Student: Which surface of dephospho-CoA kinase from Pseudomonadota does this 89-residue minibinder cover?

The target: MRLIAITGSIGCGKTTIARMIREEGYTVFDVDAWVRRLYFNREFINRIREVFPGTVEGWTVDKRKLRNIVFNDRARLKTLEEMTHPFLRRYLKSVIRRNSRRDDLFFLDVALLFEMGWEIYCDRVVVADVDYEIQKRRVMERDLVAGEDFDKINNVQMSNEKKKQMADAVIDTDKPKNVLKLEVITLLNELEKD

The starting binder: GYKRRTREQVQRAREILFRLEDEFLPGLARTKAIFDAKGVPQAAWSYLRDLVNAAIDLLPKVVGGSEDARERLEELLGEIAQAIRDGLR

Tutor: It covers a mostly helical surface, where the target's Ile96, Ile120 and Tyr121 form a hydrophobic patch bordered by basic Arg89 and Lys93 and acidic Asp103 and Asp123. The binder meets it with its opening loop and first two helices. All structures and binding outcomes here are computed, and none rests on an experiment.

Student: What does Glu23Ile + Gly87Ala do to the binder?

Tutor: Predicted binding is weaker, so the start remains the working design. Neither position has a steady contact with the target, before or after. Binder Asn53 and Asp57 lose their hydrogen bonds to target Arg89 and His85, presumably indirectly.

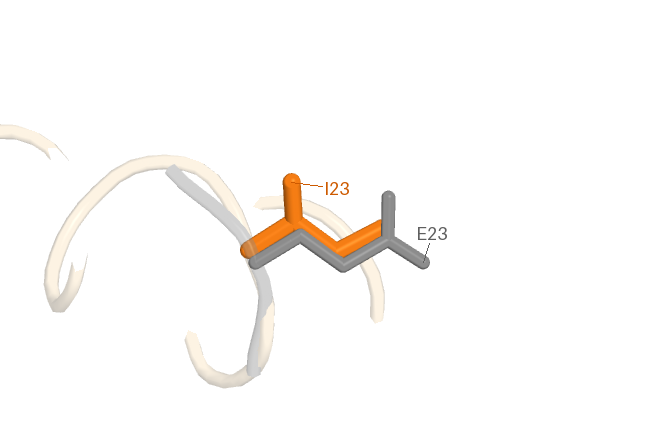
Glu23Ile, with no target residue near enough to draw; close-ups show old side chains in gray, new ones in orange and target residues in blue. These views use one predicted model apiece and draw its polar contacts as dashes; the text follows the consensus of the predictions, so the two can differ.

Student: How about Ala13Val + Asp50Ile?

Tutor: This variant is far inferior by the score. Valine rests against target Ile120 and Tyr121 as alanine does, while isoleucine gives up the salt bridge to target Arg47. Either crowding at position 13 or the lost charge pair could be responsible.

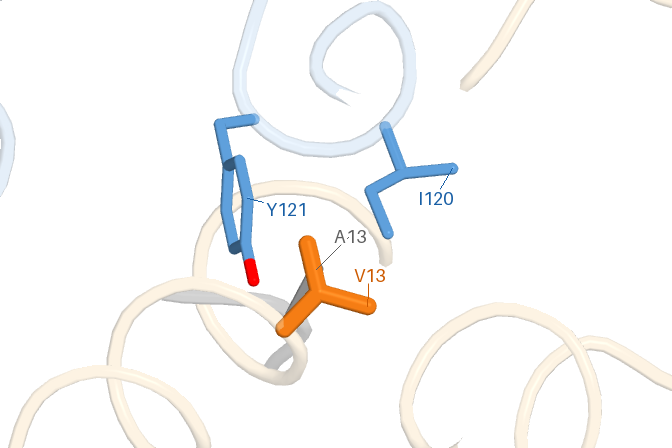
Ala13Val beside target Ile120 and Tyr121.

Student: And Arg7His + Arg14Asn?

Tutor: Predicted binding is much weaker. His7 trades a salt bridge with target Asp103 for a hydrogen bond to Asp123. Asn14 still bonds to the target's Tyr121 backbone but loses Met1, Ile96 and the Asp123 salt bridge. This acidic edge seems to suit long, positive side chains.

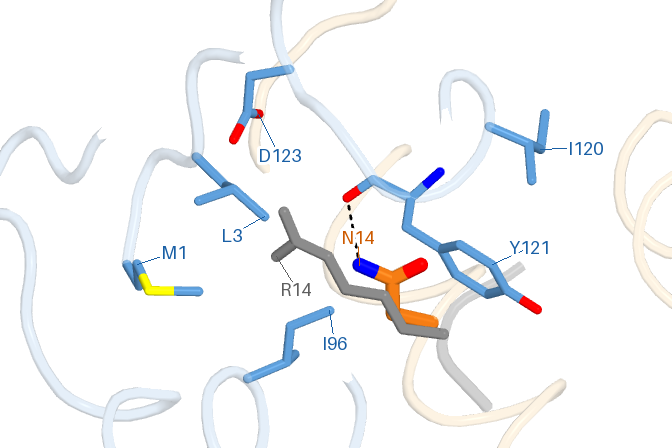
Arg14Asn with target Met1, Ile96, Tyr121 and Asp123.

Student: What happens with Ala29Ser + Trp45Phe?

Tutor: By the score, it is inferior. Neither site steadily touches the target in either form. Binder Asn53 and Asp57 again lose hydrogen bonds, though the contacts don't reveal why.

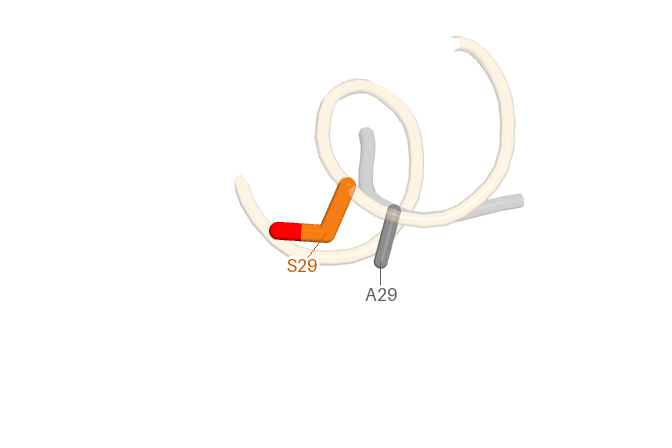
Ala29Ser, with the old binder overlaid on the new pose and no target residue nearby.

Student: What about Arg5Asp + Asn53Asp?

Tutor: Expected binding is far weaker, and the binder cannot be placed reliably. In the working design, Arg5 hydrogen-bonds to the backbone of target Glu119 and Cys122, and Asn53 to target Arg89. Aspartate cannot donate hydrogen bonds to backbone carbonyls, which may matter at position 5.

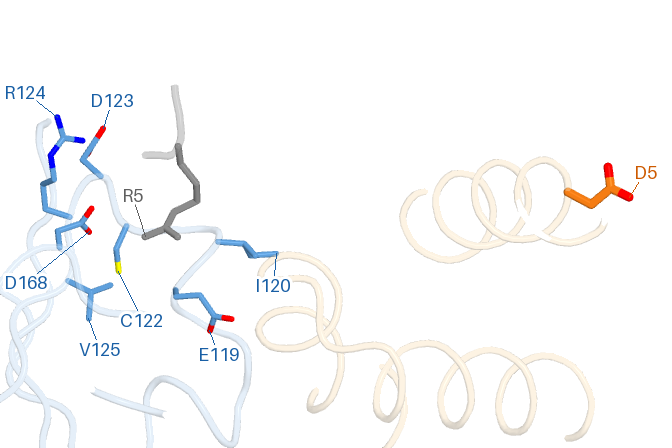
Arg5Asp overlaid on the earlier pose, near target Glu119, Ile120 and Cys122.

Student: How does Arg7Met + Leu17Lys fare?

Tutor: It is greatly inferior by the score, with no dependable bound arrangement. Binder Leu17 normally nestles among target Arg89, Leu92, Lys93 and Tyr121, so lysine would probably bury a positive charge near others. Methionine also cannot keep the salt bridge to target Asp103.

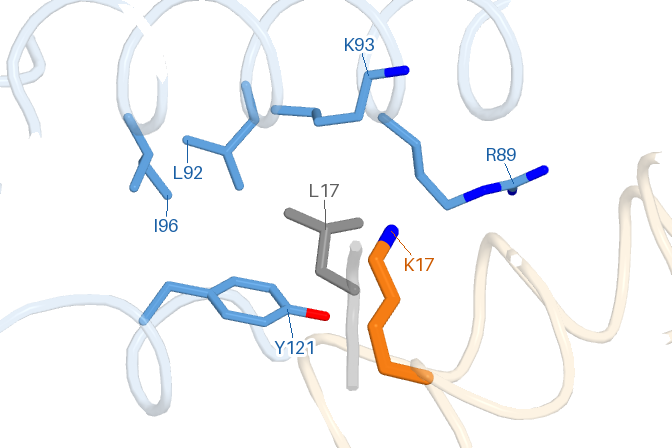
Leu17Lys overlaid on the earlier pose, among target Arg89, Leu92, Lys93 and Tyr121.

Student: And Arg5Lys + Leu17Gln?

Tutor: Modelled binding is much weaker, and the placement is again uncertain. Lysine keeps the charge but lacks arginine's broad hydrogen-bonding group, while glutamine makes a hydrophobic position polar. Either could do the damage.

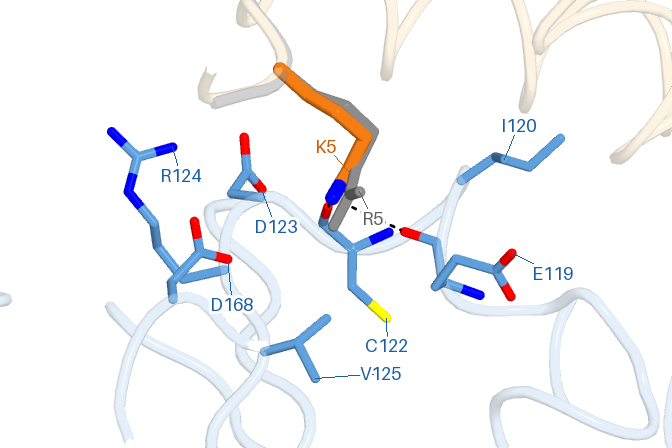
Arg5Lys near target Glu119, Ile120 and Cys122.

Student: What comes of Arg4Tyr + Leu25Arg?

Tutor: Predicted binding is stronger, and this becomes the working design. Tyr4 gives up a salt bridge to target Asp194 but relieves a like-charge approach to Arg124. Leu25 only grazes target Arg89, whereas Arg25 lies near the target's positive Arg90 and Lys93, hardly an obvious benefit. Elsewhere, binder Arg5 gains a bond to the target's Ile120 backbone and binder Arg14 settles against Tyr121, which may help.

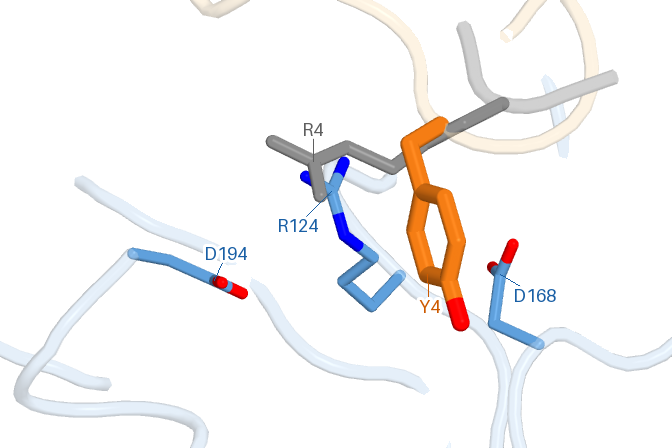
Arg4Tyr with target Arg124, Asp168 and Asp194.

Student: From there, what does Tyr4Leu + Arg5Glu do?

Tutor: The variant is far inferior by the score, and no trustworthy complex emerges. Tyr4 has no steady contact to lose, so suspicion falls on replacing Arg5, which bonds to the target's Glu119 and Ile120 backbone, with an acid.

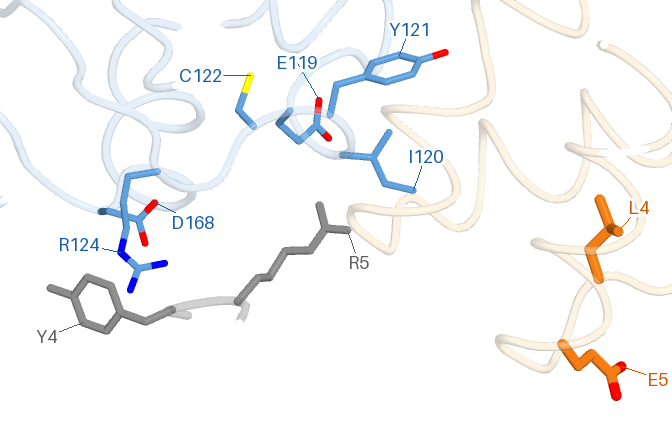
Tyr4Leu + Arg5Glu overlaid on the earlier pose, near target Glu119, Ile120 and Arg124.

Student: How about Arg49Glu + Asp57Glu?

Tutor: Much weaker binding is predicted. Neither glutamate engages the target steadily. Position 49 loses its salt bridge to target Glu50, and position 57 its hydrogen bond to His85 and salt bridge to Arg89. Since position 57 keeps its charge, length may matter there.

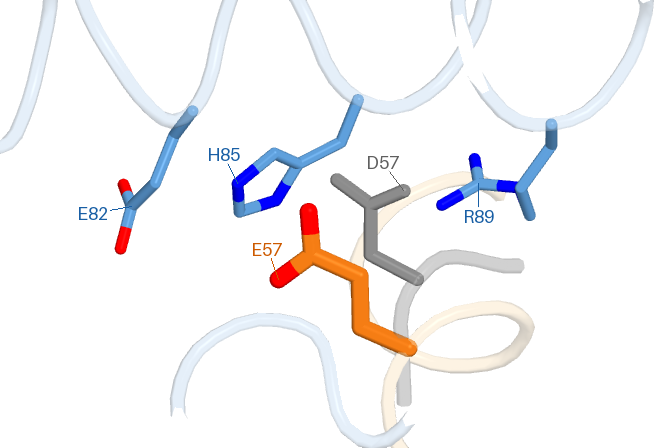
Asp57Glu with target Glu82, His85 and Arg89.

Student: And Tyr4Glu + Arg7Val?

Tutor: That pair is inferior by the score. Position 4 stays disengaged, while valine loses arginine's salt bridge to target Asp103 and its contact with Arg2, the likelier cost. Binder Arg14 also lets go of the target's Met1 backbone.

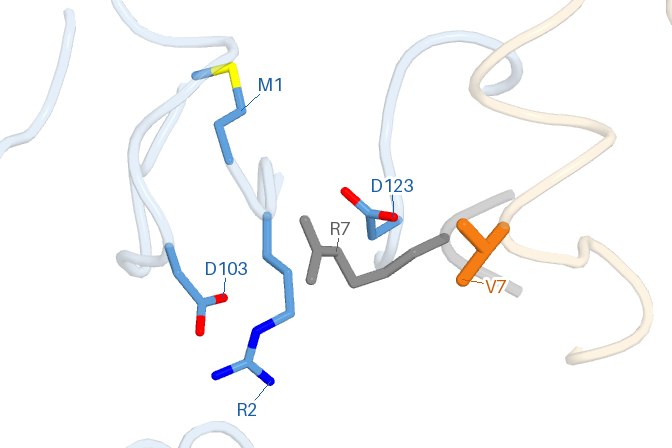
Arg7Val near target Arg2, Asp103 and Asp123.

Student: What about Tyr4Arg + Pro26Ala?

Tutor: It is superior by the score and becomes the working design, with Arg25 retained. The restored Arg4 again bridges to target Asp194 and lies against Arg124. Position 26 has no steady target contact either way, but removing proline may stabilize the first helix. Neither mutation can be credited alone.

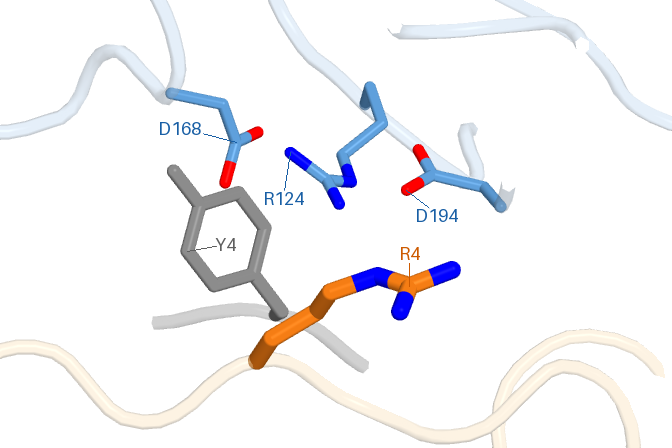
Tyr4Arg with target Arg124, Asp168 and Asp194.

Student: How does Arg14Tyr + Glu21Trp compare?

Tutor: Computed binding is far weaker. Tyr14 still touches target Ile96 and Tyr121, and Trp21 target Arg89, but the salt bridges to Asp123 and Arg89 disappear. Aromatic bulk apparently cannot replace those charge pairs.

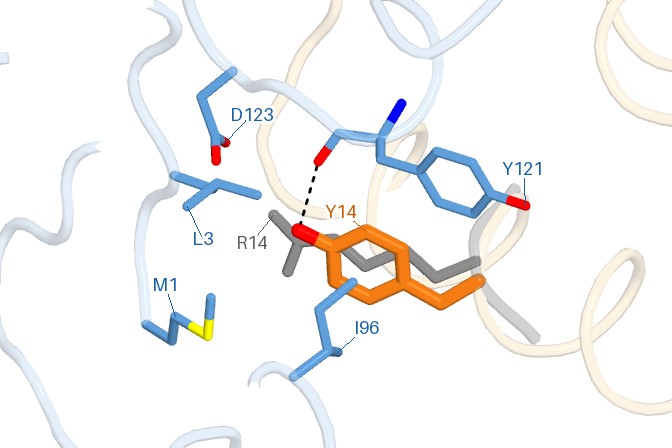
Arg14Tyr beside target Ile96, Tyr121 and Asp123.

Student: What happens with Tyr2Lys + Val10Arg?

Tutor: By the score, it is far inferior. Val10 sits against target Cys122 and Asp123, and arginine there adds backbone hydrogen bonds and an Asp123 salt bridge. However, position 2 loses its hydrogen bond to target Asp168, binder Arg4 its salt bridge, and binder Arg5 its bonds to Glu119 and Ile120. The disturbed loop probably outweighs the gains.

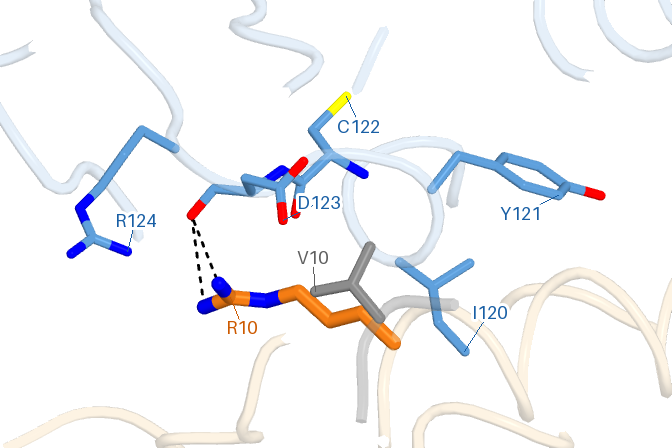
Val10Arg with target Cys122, Asp123 and Arg124.

Student: And Arg14Leu + Phe18Tyr?

Tutor: Predicted binding is much weaker, with no reliable placement. Leucine cannot reproduce Arg14's polar bonds, and tyrosine adds a hydroxyl where Phe18 lies against target Lys93, Ile96 and Tyr121. Both could contribute.

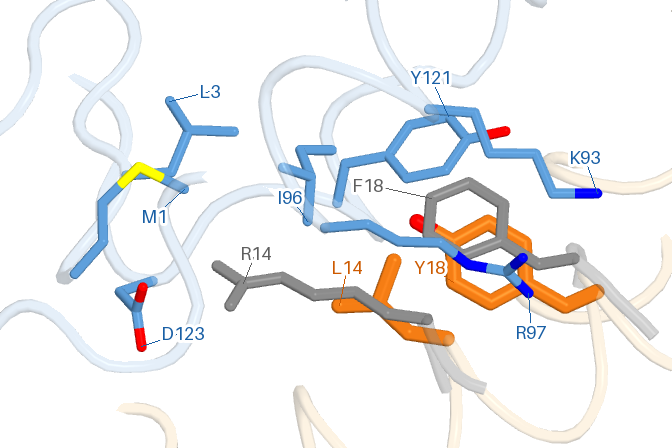
Arg14Leu + Phe18Tyr near target Lys93, Ile96, Tyr121 and Asp123.

Student: What does Tyr2Leu + Arg14Tyr give?

Tutor: A variant far inferior by the score. Leu2 merely brushes target Met166 instead of bonding to Asp168. Tyr14 preserves the packing but loses the bonds to target Met1, Tyr121 and Asp123, again suggesting that packing alone is insufficient here.

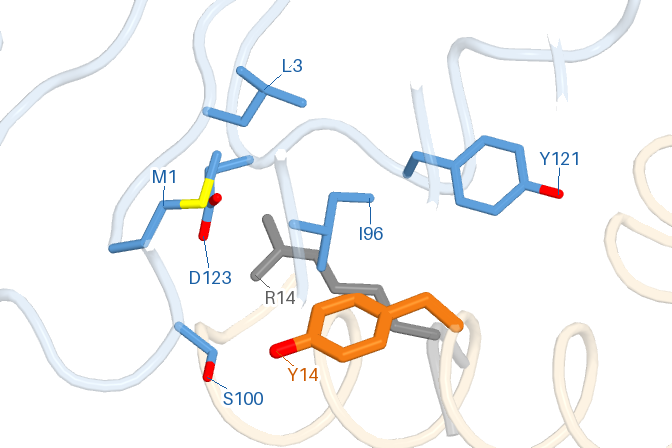
Arg14Tyr among target Met1, Ile96, Tyr121 and Asp123.

Student: How about Arg5Trp + Ile56Gln?

Tutor: Weaker binding is expected. Trp5 loses arginine's bonds to the target backbone but still leans on Ile120, perhaps limiting the harm. Gln56 keeps isoleucine's contact with target Arg89 and adds a hydrogen bond, while binder Glu21 loses its salt bridge to that same residue.

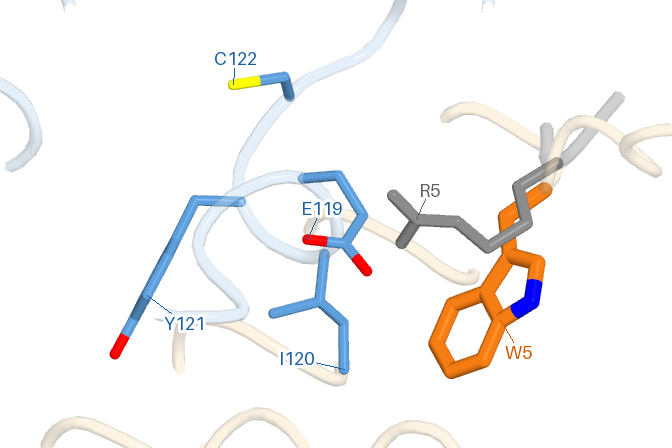
Arg5Trp beside target Glu119, Ile120 and Cys122.

Student: And Leu17Lys + Phe18Leu?

Tutor: Modelled binding is far weaker, and the binder's position is unresolved. In the working design, Leu17 and Phe18 together cover target Ile96, Ile120 and Tyr121. Adding a charge and removing a ring likely spoils that hydrophobic fit.

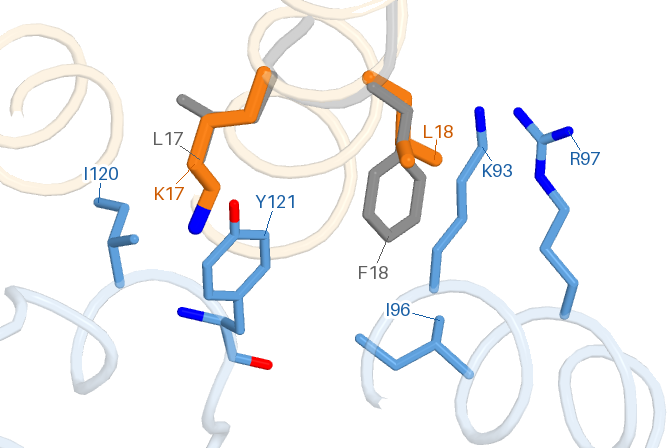
Leu17Lys + Phe18Leu overlaid on the earlier pose, with target Ile96, Ile120 and Tyr121.

Student: Which design comes out best overall?

Tutor: The one carrying Leu25Arg + Pro26Ala, with position 4 back to arginine. It is far superior to the start by the score, and its interface is predicted with confidence, although direct contacts explain little of the gain.

Its sequence: GYKRRTREQVQRAREILFRLEDEFRAGLARTKAIFDAKGVPQAAWSYLRDLVNAAIDLLPKVVGGSEDARERLEELLGEIAQAIRDGLR

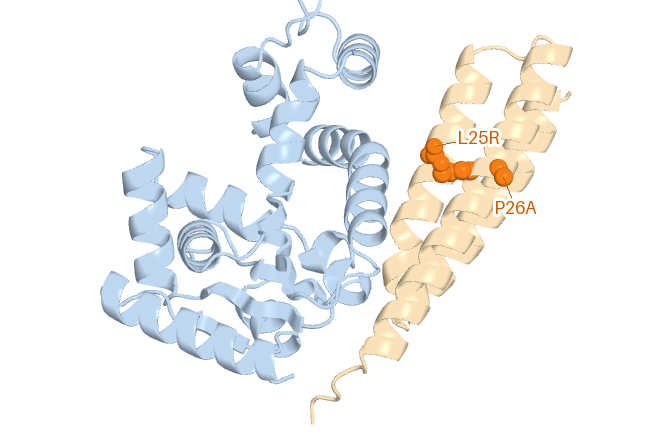
The final complex, with the target pale blue, the binder pale orange and the Leu25Arg + Pro26Ala side chains as orange spheres.

Student: So what does this target want from a binder?

Tutor: The mutations come in pairs, so preferences at single positions are inferences. The predictions favor hydrophobic Leu17 and Phe18 over the target's Ile96, Ile120 and Tyr121. Beside them, they favor binder arginines: Arg5 for the target backbone around Ile120, Arg7 for Asp103, and Arg14 for Asp123 and nearby backbone. On the basic side, they favor binder acids, with Glu21 and the short Asp57 facing target Arg89, and Asp50 facing Arg47. Binder Arg25 and Ala26 are favored together, possibly through the shape of the helix.

The predictions argue against polar residues at position 17, acids at position 5, replacing Arg14, and adding contacts at the expense of the opening loop's hydrogen bonds.